# Mutating a minibinder against ripening-related protein 2

The target was ripening-related protein 2 from Mesangiospermae, or possibly one domain of it.

Target sequence: MSHKKMTMSCLVVLALLLATLRPGKGHSCEDCCEAGKAYPTYRCSPPVVAGATRAIMTLNDFDEGGDGGDPSACDAVFHRNSERVVALSTGWYAGGSRCGDRIRIRANGRSVLAKVVDECDREHAFQPPCRNNVVDASQAVWDALGITGEEVGEYGITWSDA

Starting binder: DPYEEVDLGLDSPDGKHYFTALVAFNGKNYIAFADRVPKDGKGKPELLPIFAIAKTKDEAIRLIKDFVKELYL

Folding the sequences together gives this model.
Amino acid sequence: MSHKKMTMSCLVVLALLLATLRPGKGHSCEDCCEAGKAYPTYRCSPPVVAGATRAIMTLNDFDEGGDGGDPSACDAVFHRNSERVVALSTGWYAGGSRCGDRIRIRANGRSVLAKVVDECDREHAFQPPCRNNVVDASQAVWDALGITGEEVGEYGITWSDA
Amino acid sequence: DPYEEVDLGLDSPDGKHYFTALVAFNGKNYIAFADRVPKDGKGKPELLPIFAIAKTKDEAIRLIKDFVKELYL
């Protein structure tokens, strides 16, 4: 992102983040944002669009000793990065309602099924590694979509319940 | 593809990008996202971390366009 605009965008995004970090409130949920408004994705997950919910896919290490640190939220076990598994942003994780279900990810002219095993939570207050529009995917998902090299790390996708 | 792409008629201050909206109906509301798109055709559209929800398509487009103006212009 090119920026004097990024400096200005960071300031505005940070101000919006602070407004959405009201104490004691669920700040991330599928249905907490209302019609008639625009929101940053840090406020809530965008509503699901049947067949094609837009998201950013990121790379996660699900293995024991990986960057995630803890066992997956759905089943309290670690998963291998060779499995096609994902963690979903909190609003899409939806309190565990998608645990064990599959989603279909579309990107790079391909379509891949992946199992939801985890919630992708915010770990830091102002620029969390997991925004509310994220599908955080194992290396196996990236490989199956044929996305390699410098493009690994962040990629625009759509996903749907399978 | 449930999305309609709409040019917002907005350019980035450095003139290297323009903004589009992607709008879909989810059965209850119109949901609009915004992309920042390189004018030279090199590189991919960047999905911005914002969205709008509205009862009509025109309102969703207006909301996301106004938010792009506020945040990126």
């Amino acid at each position: 992102m090119s920026h004097k605009k990024m400096t200005m965008s960071c300031l505005v995004v940070l101000a919006l983040l602070l407004a959405t970090l009201r104490p004691g409130k669920g700040h991330s949920c599928e249905d907490c944002c209302e019609a008639g408004k625009a929101y940053p994705t840090y406020r809530c997950s965008p509503p699901v669009v049947a067949g094609a919910t837009r998201a950013i896919m990121t790379l996660n290490d699900f293995d024991e000793g990986g960057d995630g640190g803890d066992p997956s939220a759905c089943d309290a076990v670690f998963h291998r990065n060779s499995e096609r598994v994902v963690a979903l942003s909190t609003g899409w994780y939806a309190g565990g309602s998608r645990c064990g279900d599959r989603i279909r990810i579309r990107a790079n002219g391909r379509s891949v099924l992946a199992k939801v095993v985890d919630e992708c939570d915010r770990e830091h207050a102002f620029q969390p590694p997991c925004r509310n529009n994220v599908v955080d995917a194992s290396q196996a998902v990236w490989d199956a979509l044929g996305i390699t090299g410098e493009e690994v790390g962040e990629y625009g996708i759509t996903w749907s319940d399978a | 593809d449930p999305y309609e792409e709409v040019d917002l008629g907005l350019d980035s201050p450095d003139g290297k990008h323009y903004f589009t909206a992607l709008v879909a109906f989810n059965g209850k509301n119109y949901i609009a996202f915004a992309d920042r798109v390189p004018k030279d055709g090199k590189g991919k559209p960047e999905l911005l971390p914002i969205f709008a929800i509205a009862k009509t398509k025109d309102e969703a487009i207006r909301l996301i366009k106004d938010f792009v103006k506020e945040l990126y212009l």

All structures and effects on binding described here were predicted by computation, not measured.

## Step 1: D35Q+K44Y

D35Q+K44Y was expected to leave binding about the same, so the starting design stayed. On binder strand 3, Q35 gave up the salt bridge to target R54, while binder D1 formed one and binder Y3 gained a hydrogen bond to that arginine's backbone. In a binder loop, Y44 traded lysine's salt bridge with target E151 for a hydrogen bond and packing, and lost touch with target Y155. The new polar contacts may have offset the losses.

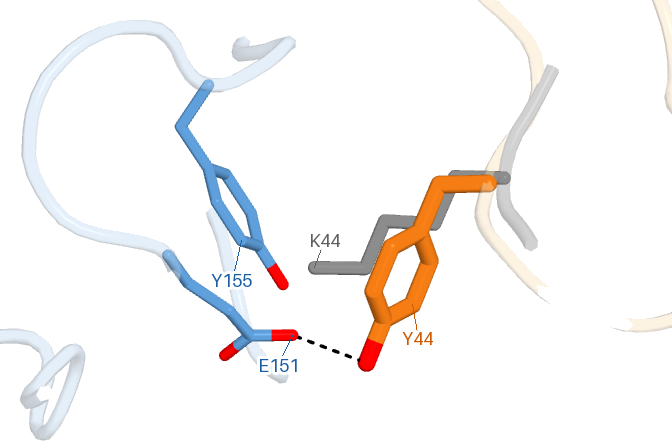
K44Y beside target E151 and Y155, with the old side chain in gray, the new one in orange and target residues in blue. Here and below, any dashes link polar atoms that lie close in one sampled model; only those that persist from model to model count as bonds in the text.

## Step 2: L22M

L22M was predicted to help, and the variant became the best design so far. This position on binder strand 2 lay against target R54 before and after, so the contacts alone did not explain the gain. The flexible, unbranched methionine may have fitted the long arginine side chain more closely.

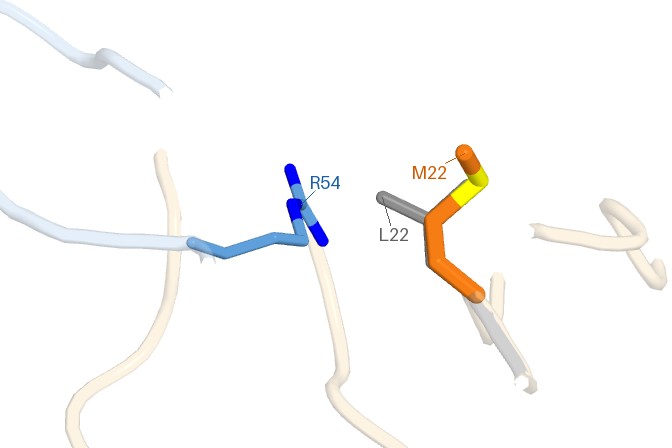
L22M next to target R54.

## Step 3: K44R+A54Y

K44R+A54Y was expected to help, and both mutations joined L22M in the best design so far. Binder R44 kept the salt bridge to target E151 and the packing against target Y155, a setting suited to arginine's flat, charged end. On binder strand 4, A54 had only grazed target A35 and G36, whereas Y54 rested on G36. Nearby, binder I53 exchanged target E34 for Y39, and binder L63 lost target G36. Neither mutation was tried alone, so the credit could not be divided.

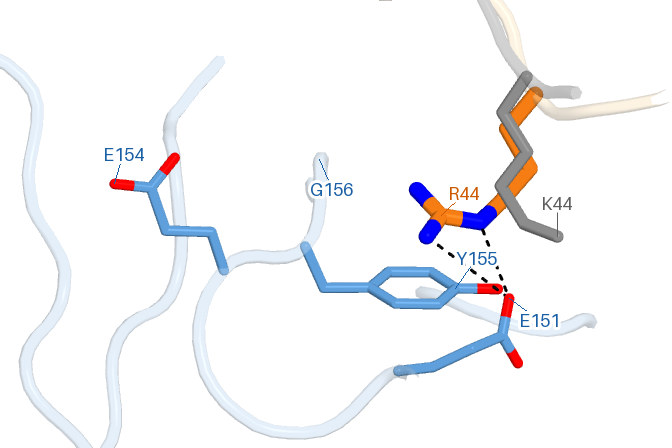
K44R among target E151, E154, Y155 and G156.

## Step 4: P2F+F51T

P2F+F51T was predicted to hurt badly and was dropped. The variant could not be placed reliably on the target. Binder P2 had touched target V49 and A52, while F51 on binder strand 4 had nestled among target Y39, T41 and C44 through P47. Threonine was probably too small to cover that surface, although replacing the loop proline may also have mattered.

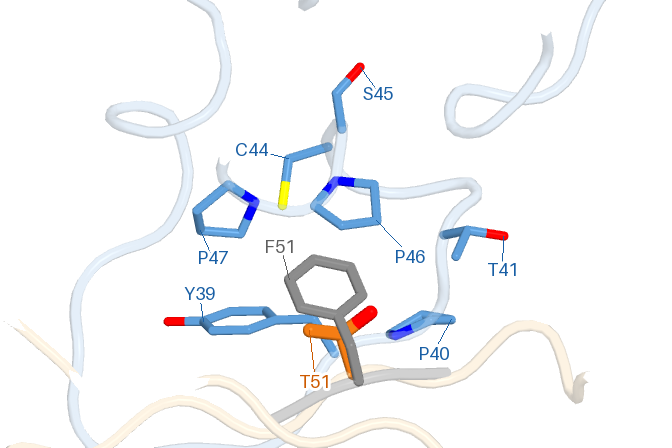
F51T, with the variant laid onto the earlier design's pose, near target Y39, T41 and C44 through P47.

## Step 5: L47E

The prediction for L47E was that it would hurt, so leucine stayed. From its binder loop, L47 had contacted target R54, A55 and I56. Glutamate lost A55 and formed no salt bridge with R54, which suggested that it brought an uncompensated charge to a largely nonpolar patch.

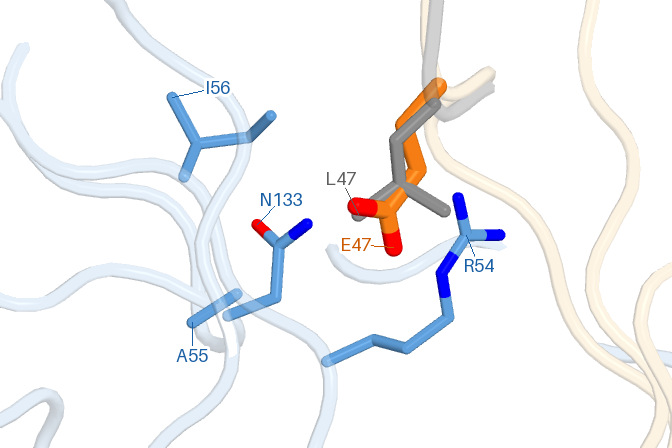
L47E beside target R54, A55 and I56.

## Step 6: M22E

M22E was expected to hurt substantially and was not kept. Binder E22 replaced methionine's packing on target R54 with a salt bridge, but binder D35 lost its own bridge to that residue. The acids may have competed for the arginine, leaving the design with less nonpolar cover and no net gain in charge pairing.

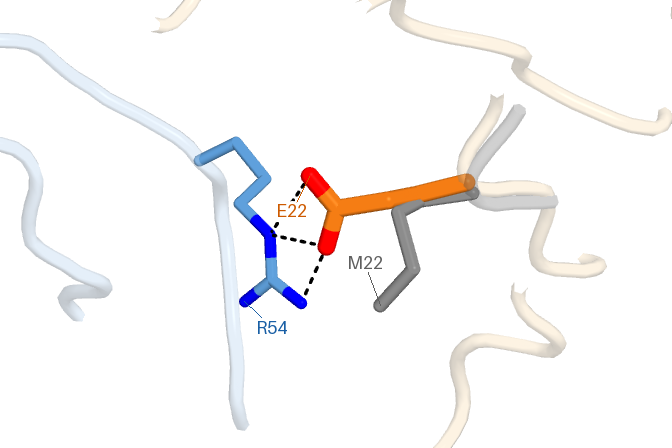
M22E next to target R54.

## Step 7: I53S

I53S hurt predicted binding severely, and isoleucine was retained. On binder strand 4, I53 had packed against target C33, A35, Y39 and P47 while pairing its backbone with target G36 and K37. Serine kept only the backbone hydrogen bond to G36. The branched hydrophobic side chain probably both filled this site and steadied the strand pairing.

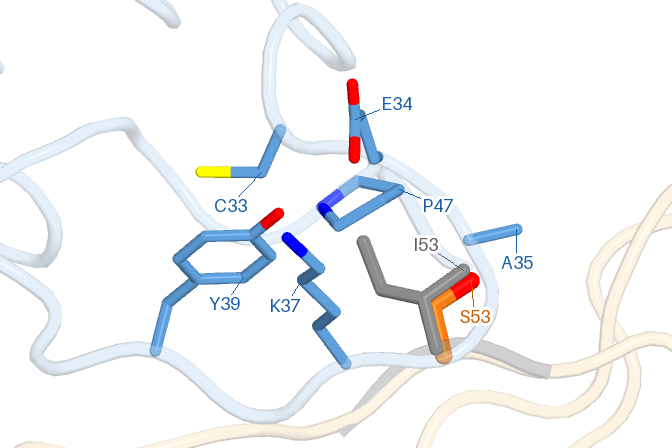
I53S among target C33, A35, K37, Y39 and P47.

## Step 8: Y3D

Y3D was expected to hurt greatly and was discarded. In the binder's N-terminal loop, Y3 had lain across target V49, A52 and R54 and hydrogen-bonded to the A52 backbone. No dependable bound arrangement emerged with aspartate. A short, charged side chain presumably could not replace the ring, even with an arginine nearby.

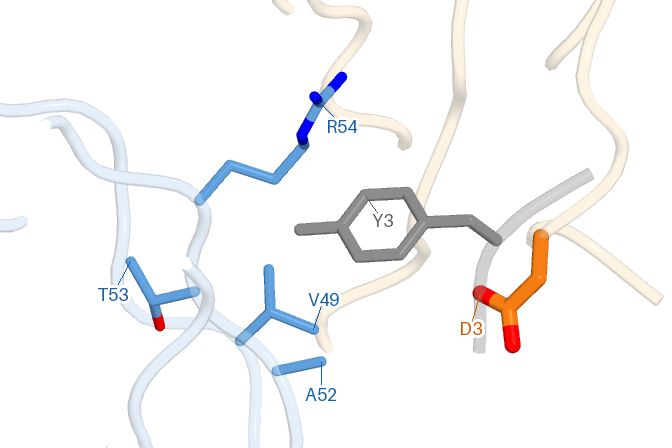
Y3D near target V49, A52, T53 and R54.

## Step 9: G43K+L47Q

Together, G43K+L47Q were predicted to hurt, and neither was carried forward. Binder loop position 43 had no lasting target contact as glycine or lysine. Binder Q47 still touched target R54 and I56, but swapped packing on A55 for a hydrogen bond to its backbone. As with L47E, this pointed to a preference for a nonpolar residue, though losing the flexible glycine may have contributed.

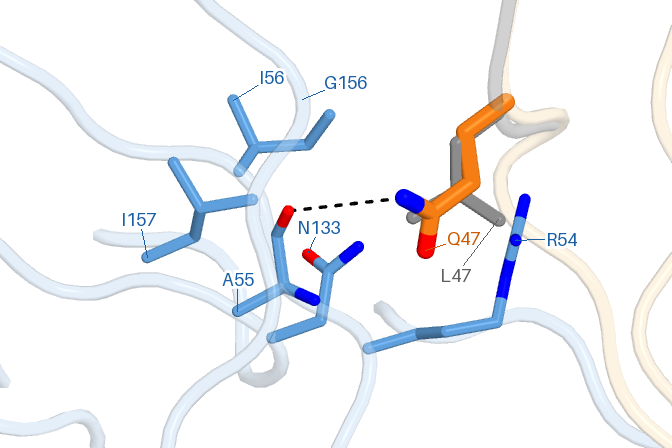
L47Q beside target R54, A55 and I56.

## Step 10: F33E

F33E was expected to make little difference, and the best design so far kept phenylalanine. On binder strand 3, F33 had leaned on target P46 and R54. Glutamate lost P46 but stayed against R54 and added a salt bridge, this time without displacing that of binder D35. Among other shifts, binder N26 and I31 lost target V49, while binder Y3 gained a hydrogen bond to the target R54 backbone. Gains and losses apparently balanced.

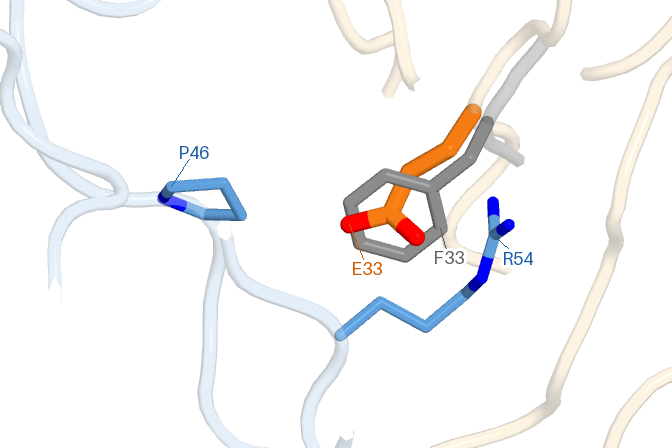
F33E with target P46 and R54.

## Step 11: F33L+R44Y

F33L+R44Y was predicted to hurt and was set aside. Binder L33 still reached target P46 and R54, but binder Y44 only brushed target E151, without the salt bridge or the Y155 contact. Binder D1 replaced D35 as the charge partner of target R54, and binder P49 lost its backbone hydrogen bond to target T41. New contacts with target R131 and N133 seemingly did not compensate, and the loss could not be assigned to either mutation.

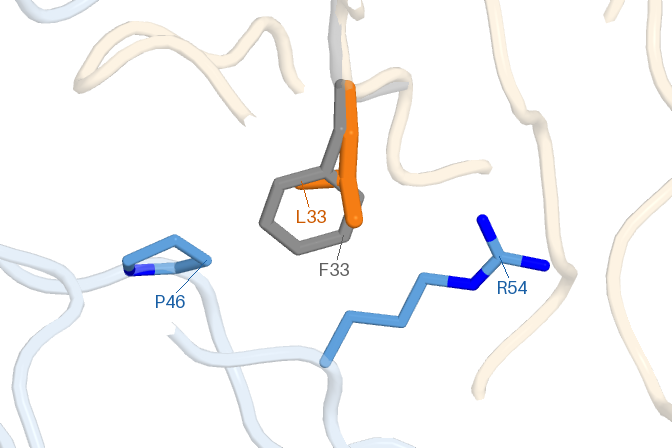
F33L near target P46 and R54, with the old binder laid onto the new pose.

## Step 12: N26H+F33M

With N26H+F33M, binding was expected to be badly hurt, so the pair was rejected. Binder loop residue N26 had touched target V49, and binder F33 had covered target P46 and R54. The variant's placement was too uncertain to show whether the bulkier histidine, the missing phenyl ring or their combination was responsible.

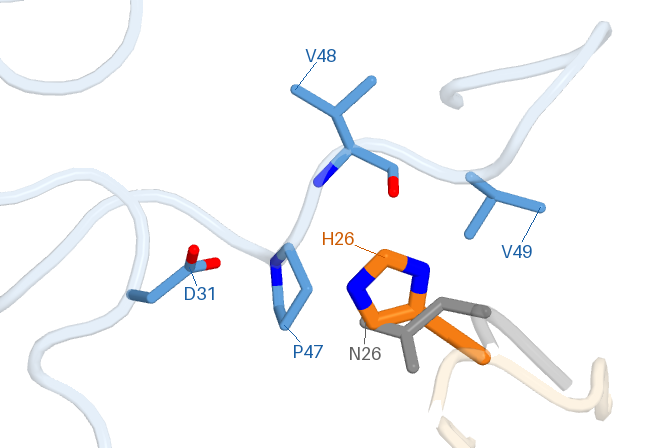
N26H near target P47, V48 and V49.

## Step 13: Y3Q

Y3Q was predicted to hurt sharply, and tyrosine stayed. Binder Q3 preserved the hydrogen bond to the target A52 backbone but none of the ring's packing. Binder P2 also came away from target V49 and A52, and binder M22 from target R54. The hydrogen bond alone appeared insufficient, and the ring may have helped to seat its neighbors.

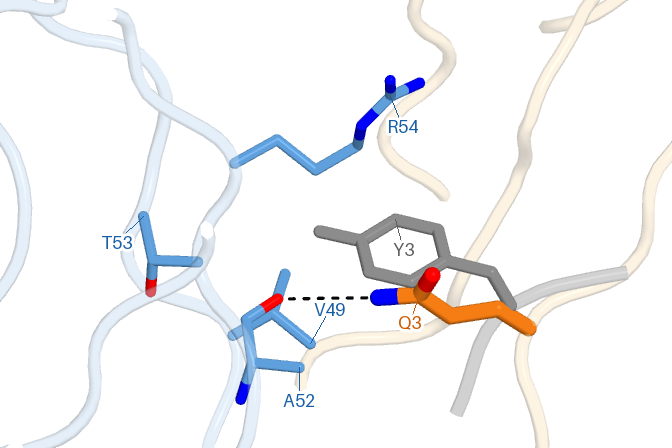
Y3Q beside target V49, A52, T53 and R54.

## Step 14: Y3E+I50Y

Y3E+I50Y was expected to hurt a great deal and was not adopted. The complex had no trustworthy geometry from which to read new contacts. I50, on binder strand 4, had only skimmed target Y39, P40 and T41. Given the single mutations at binder Y3, losing that ring was a plausible cause, but harm from I50Y was not excluded.

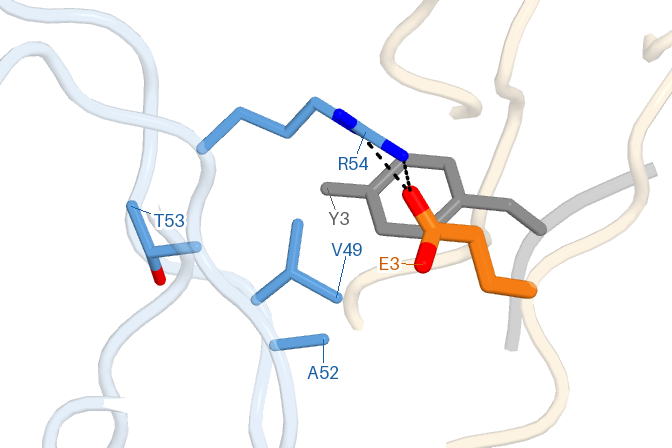
Y3E near target V49, A52, T53 and R54.

## Step 15: Y3N

In the predictions, Y3N hurt binding heavily, and it was dropped. Like glutamine, binder N3 hydrogen-bonded to the target A52 backbone without packing on target V49, A52 or R54. Binder P2 lost target V49 and picked up G51. This strengthened the inference that position 3 needed tyrosine's broad surface.

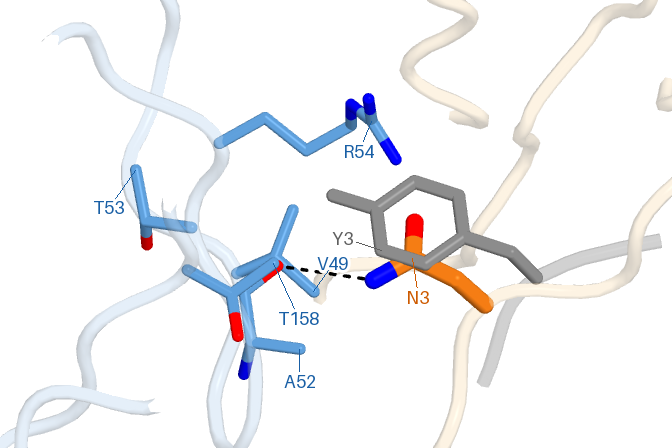
Y3N with target V49, A52, R54 and T158.

## Step 16: P49V+F51Y

P49V+F51Y was expected to hurt severely, leaving the best design so far unchanged. Binder V49 kept the backbone bond to target T41 and added packing on target T41 and R131. Binder Y51 retained most of phenylalanine's contacts and hydrogen-bonded to the target C44 and S45 backbones, but no longer packed on C44. Binder N26 lost target V49, and binder I53 lost target Y39. These changes did not readily explain so large a drop. Burying a hydroxyl or loosening the loop by removing proline might have been costly.

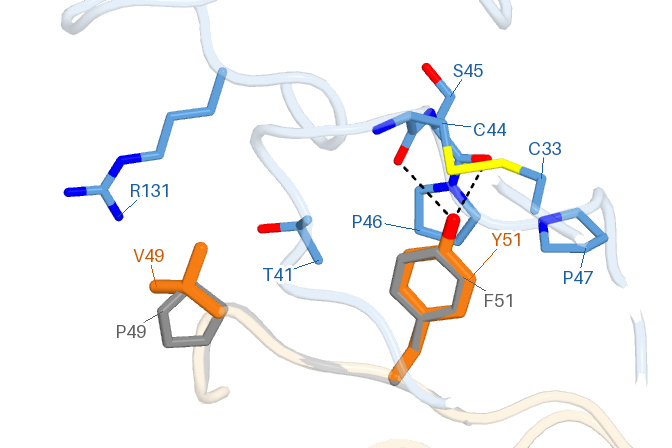
P49V+F51Y beside target T41, C44, S45, P46, P47 and R131.

## Step 17: Y3K+F51W

Y3K+F51W was predicted to hurt greatly and was discarded. No reliable binding mode was found. Lysine removed the binder's ring at position 3 and may have been repelled by target R54, while tryptophan may have crowded the site between target Y39 and P47. Their effects could not be separated.

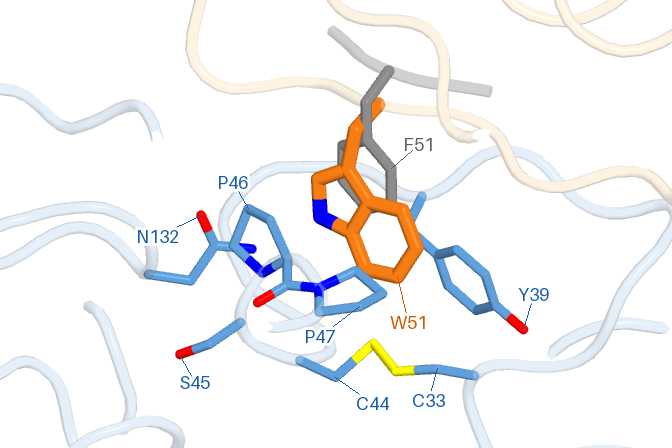
F51W among target C33, Y39 and C44 through P47.

## Step 18: R44F

R44F was expected to hurt by a wide margin, so arginine remained. Binder F44 lost the salt bridge to target E151 and the packing on target Y155, and found no stable replacement. A polar link to E151 seemed important. That reading also fitted tyrosine, which hydrogen-bonded to E151 in the neutral step 1 but hardly reached it in the unfavorable step 11, although each of those steps included another mutation.

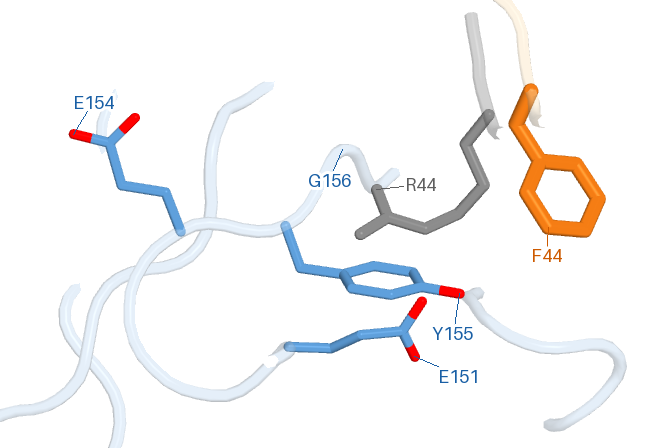
R44F near target E151, E154, Y155 and G156.

## Step 19: F33R+I50F

F33R+I50F hurt modelled binding badly and was not kept. The binder's position on the target became uncertain. Binder R33 would have put a positive charge beside target R54, where glutamate had been tolerated, so repulsion was a reasonable guess. The added bulk at binder position 50, never tested alone, may also have played a part.

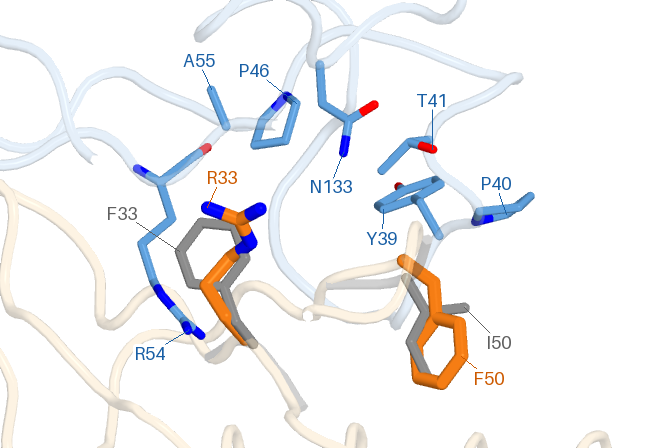
F33R+I50F, with the variant laid onto the earlier design's pose, near target Y39, P40, T41, P46 and R54.

## Final design: L22M+K44R+A54Y

The best design overall came from step 3 and carried L22M+K44R+A54Y. It was predicted to bind far better than the starting design, and its interface was modelled with confidence.

Final binder: DPYEEVDLGLDSPDGKHYFTAMVAFNGKNYIAFADRVPKDGKGRPELLPIFAIYKTKDEAIRLIKDFVKELYL

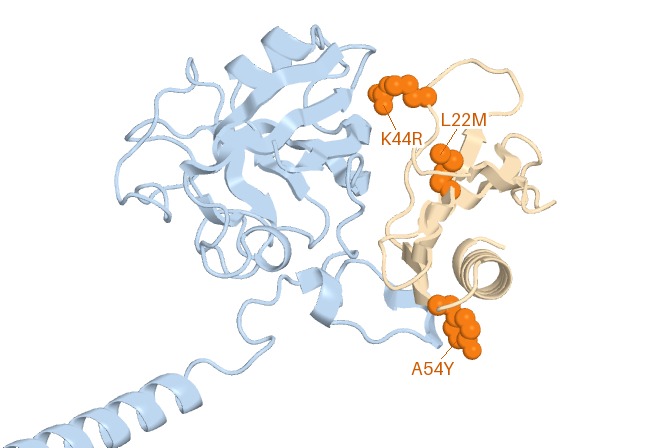
The whole final complex, with the target in pale blue, the binder in pale orange and the side chains changed by L22M+K44R+A54Y as orange spheres.

## What the predictions favored

The predictions favored a binder whose strand 4 and preceding loop paired, backbone to backbone, with the target stretch from G36 to T41. Hydrophobic binder residues F51 and I53 covered the adjoining surface around target Y39 and P47. Serine at position 53 was strongly disfavored, as was every variant that replaced F51, though each of those carried a second mutation.

Around target V49, A52 and R54, the preferred binder had tyrosine at position 3, methionine at 22 and leucine at 47, with D35 supplying the salt bridge to R54. Binder position 33 accepted phenylalanine or glutamate. Facing target E151 and Y155, binder position 44 appeared to need a side chain able to make a salt bridge or hydrogen bond, and arginine there was favored in combination with binder Y54 against target G36.

The changes to avoid in the binder were smaller polar residues at positions 3 and 53, an acid at 22 or 47, and phenylalanine at 44. A new salt bridge or hydrogen bond gained at the expense of existing packing at best left predicted binding unchanged.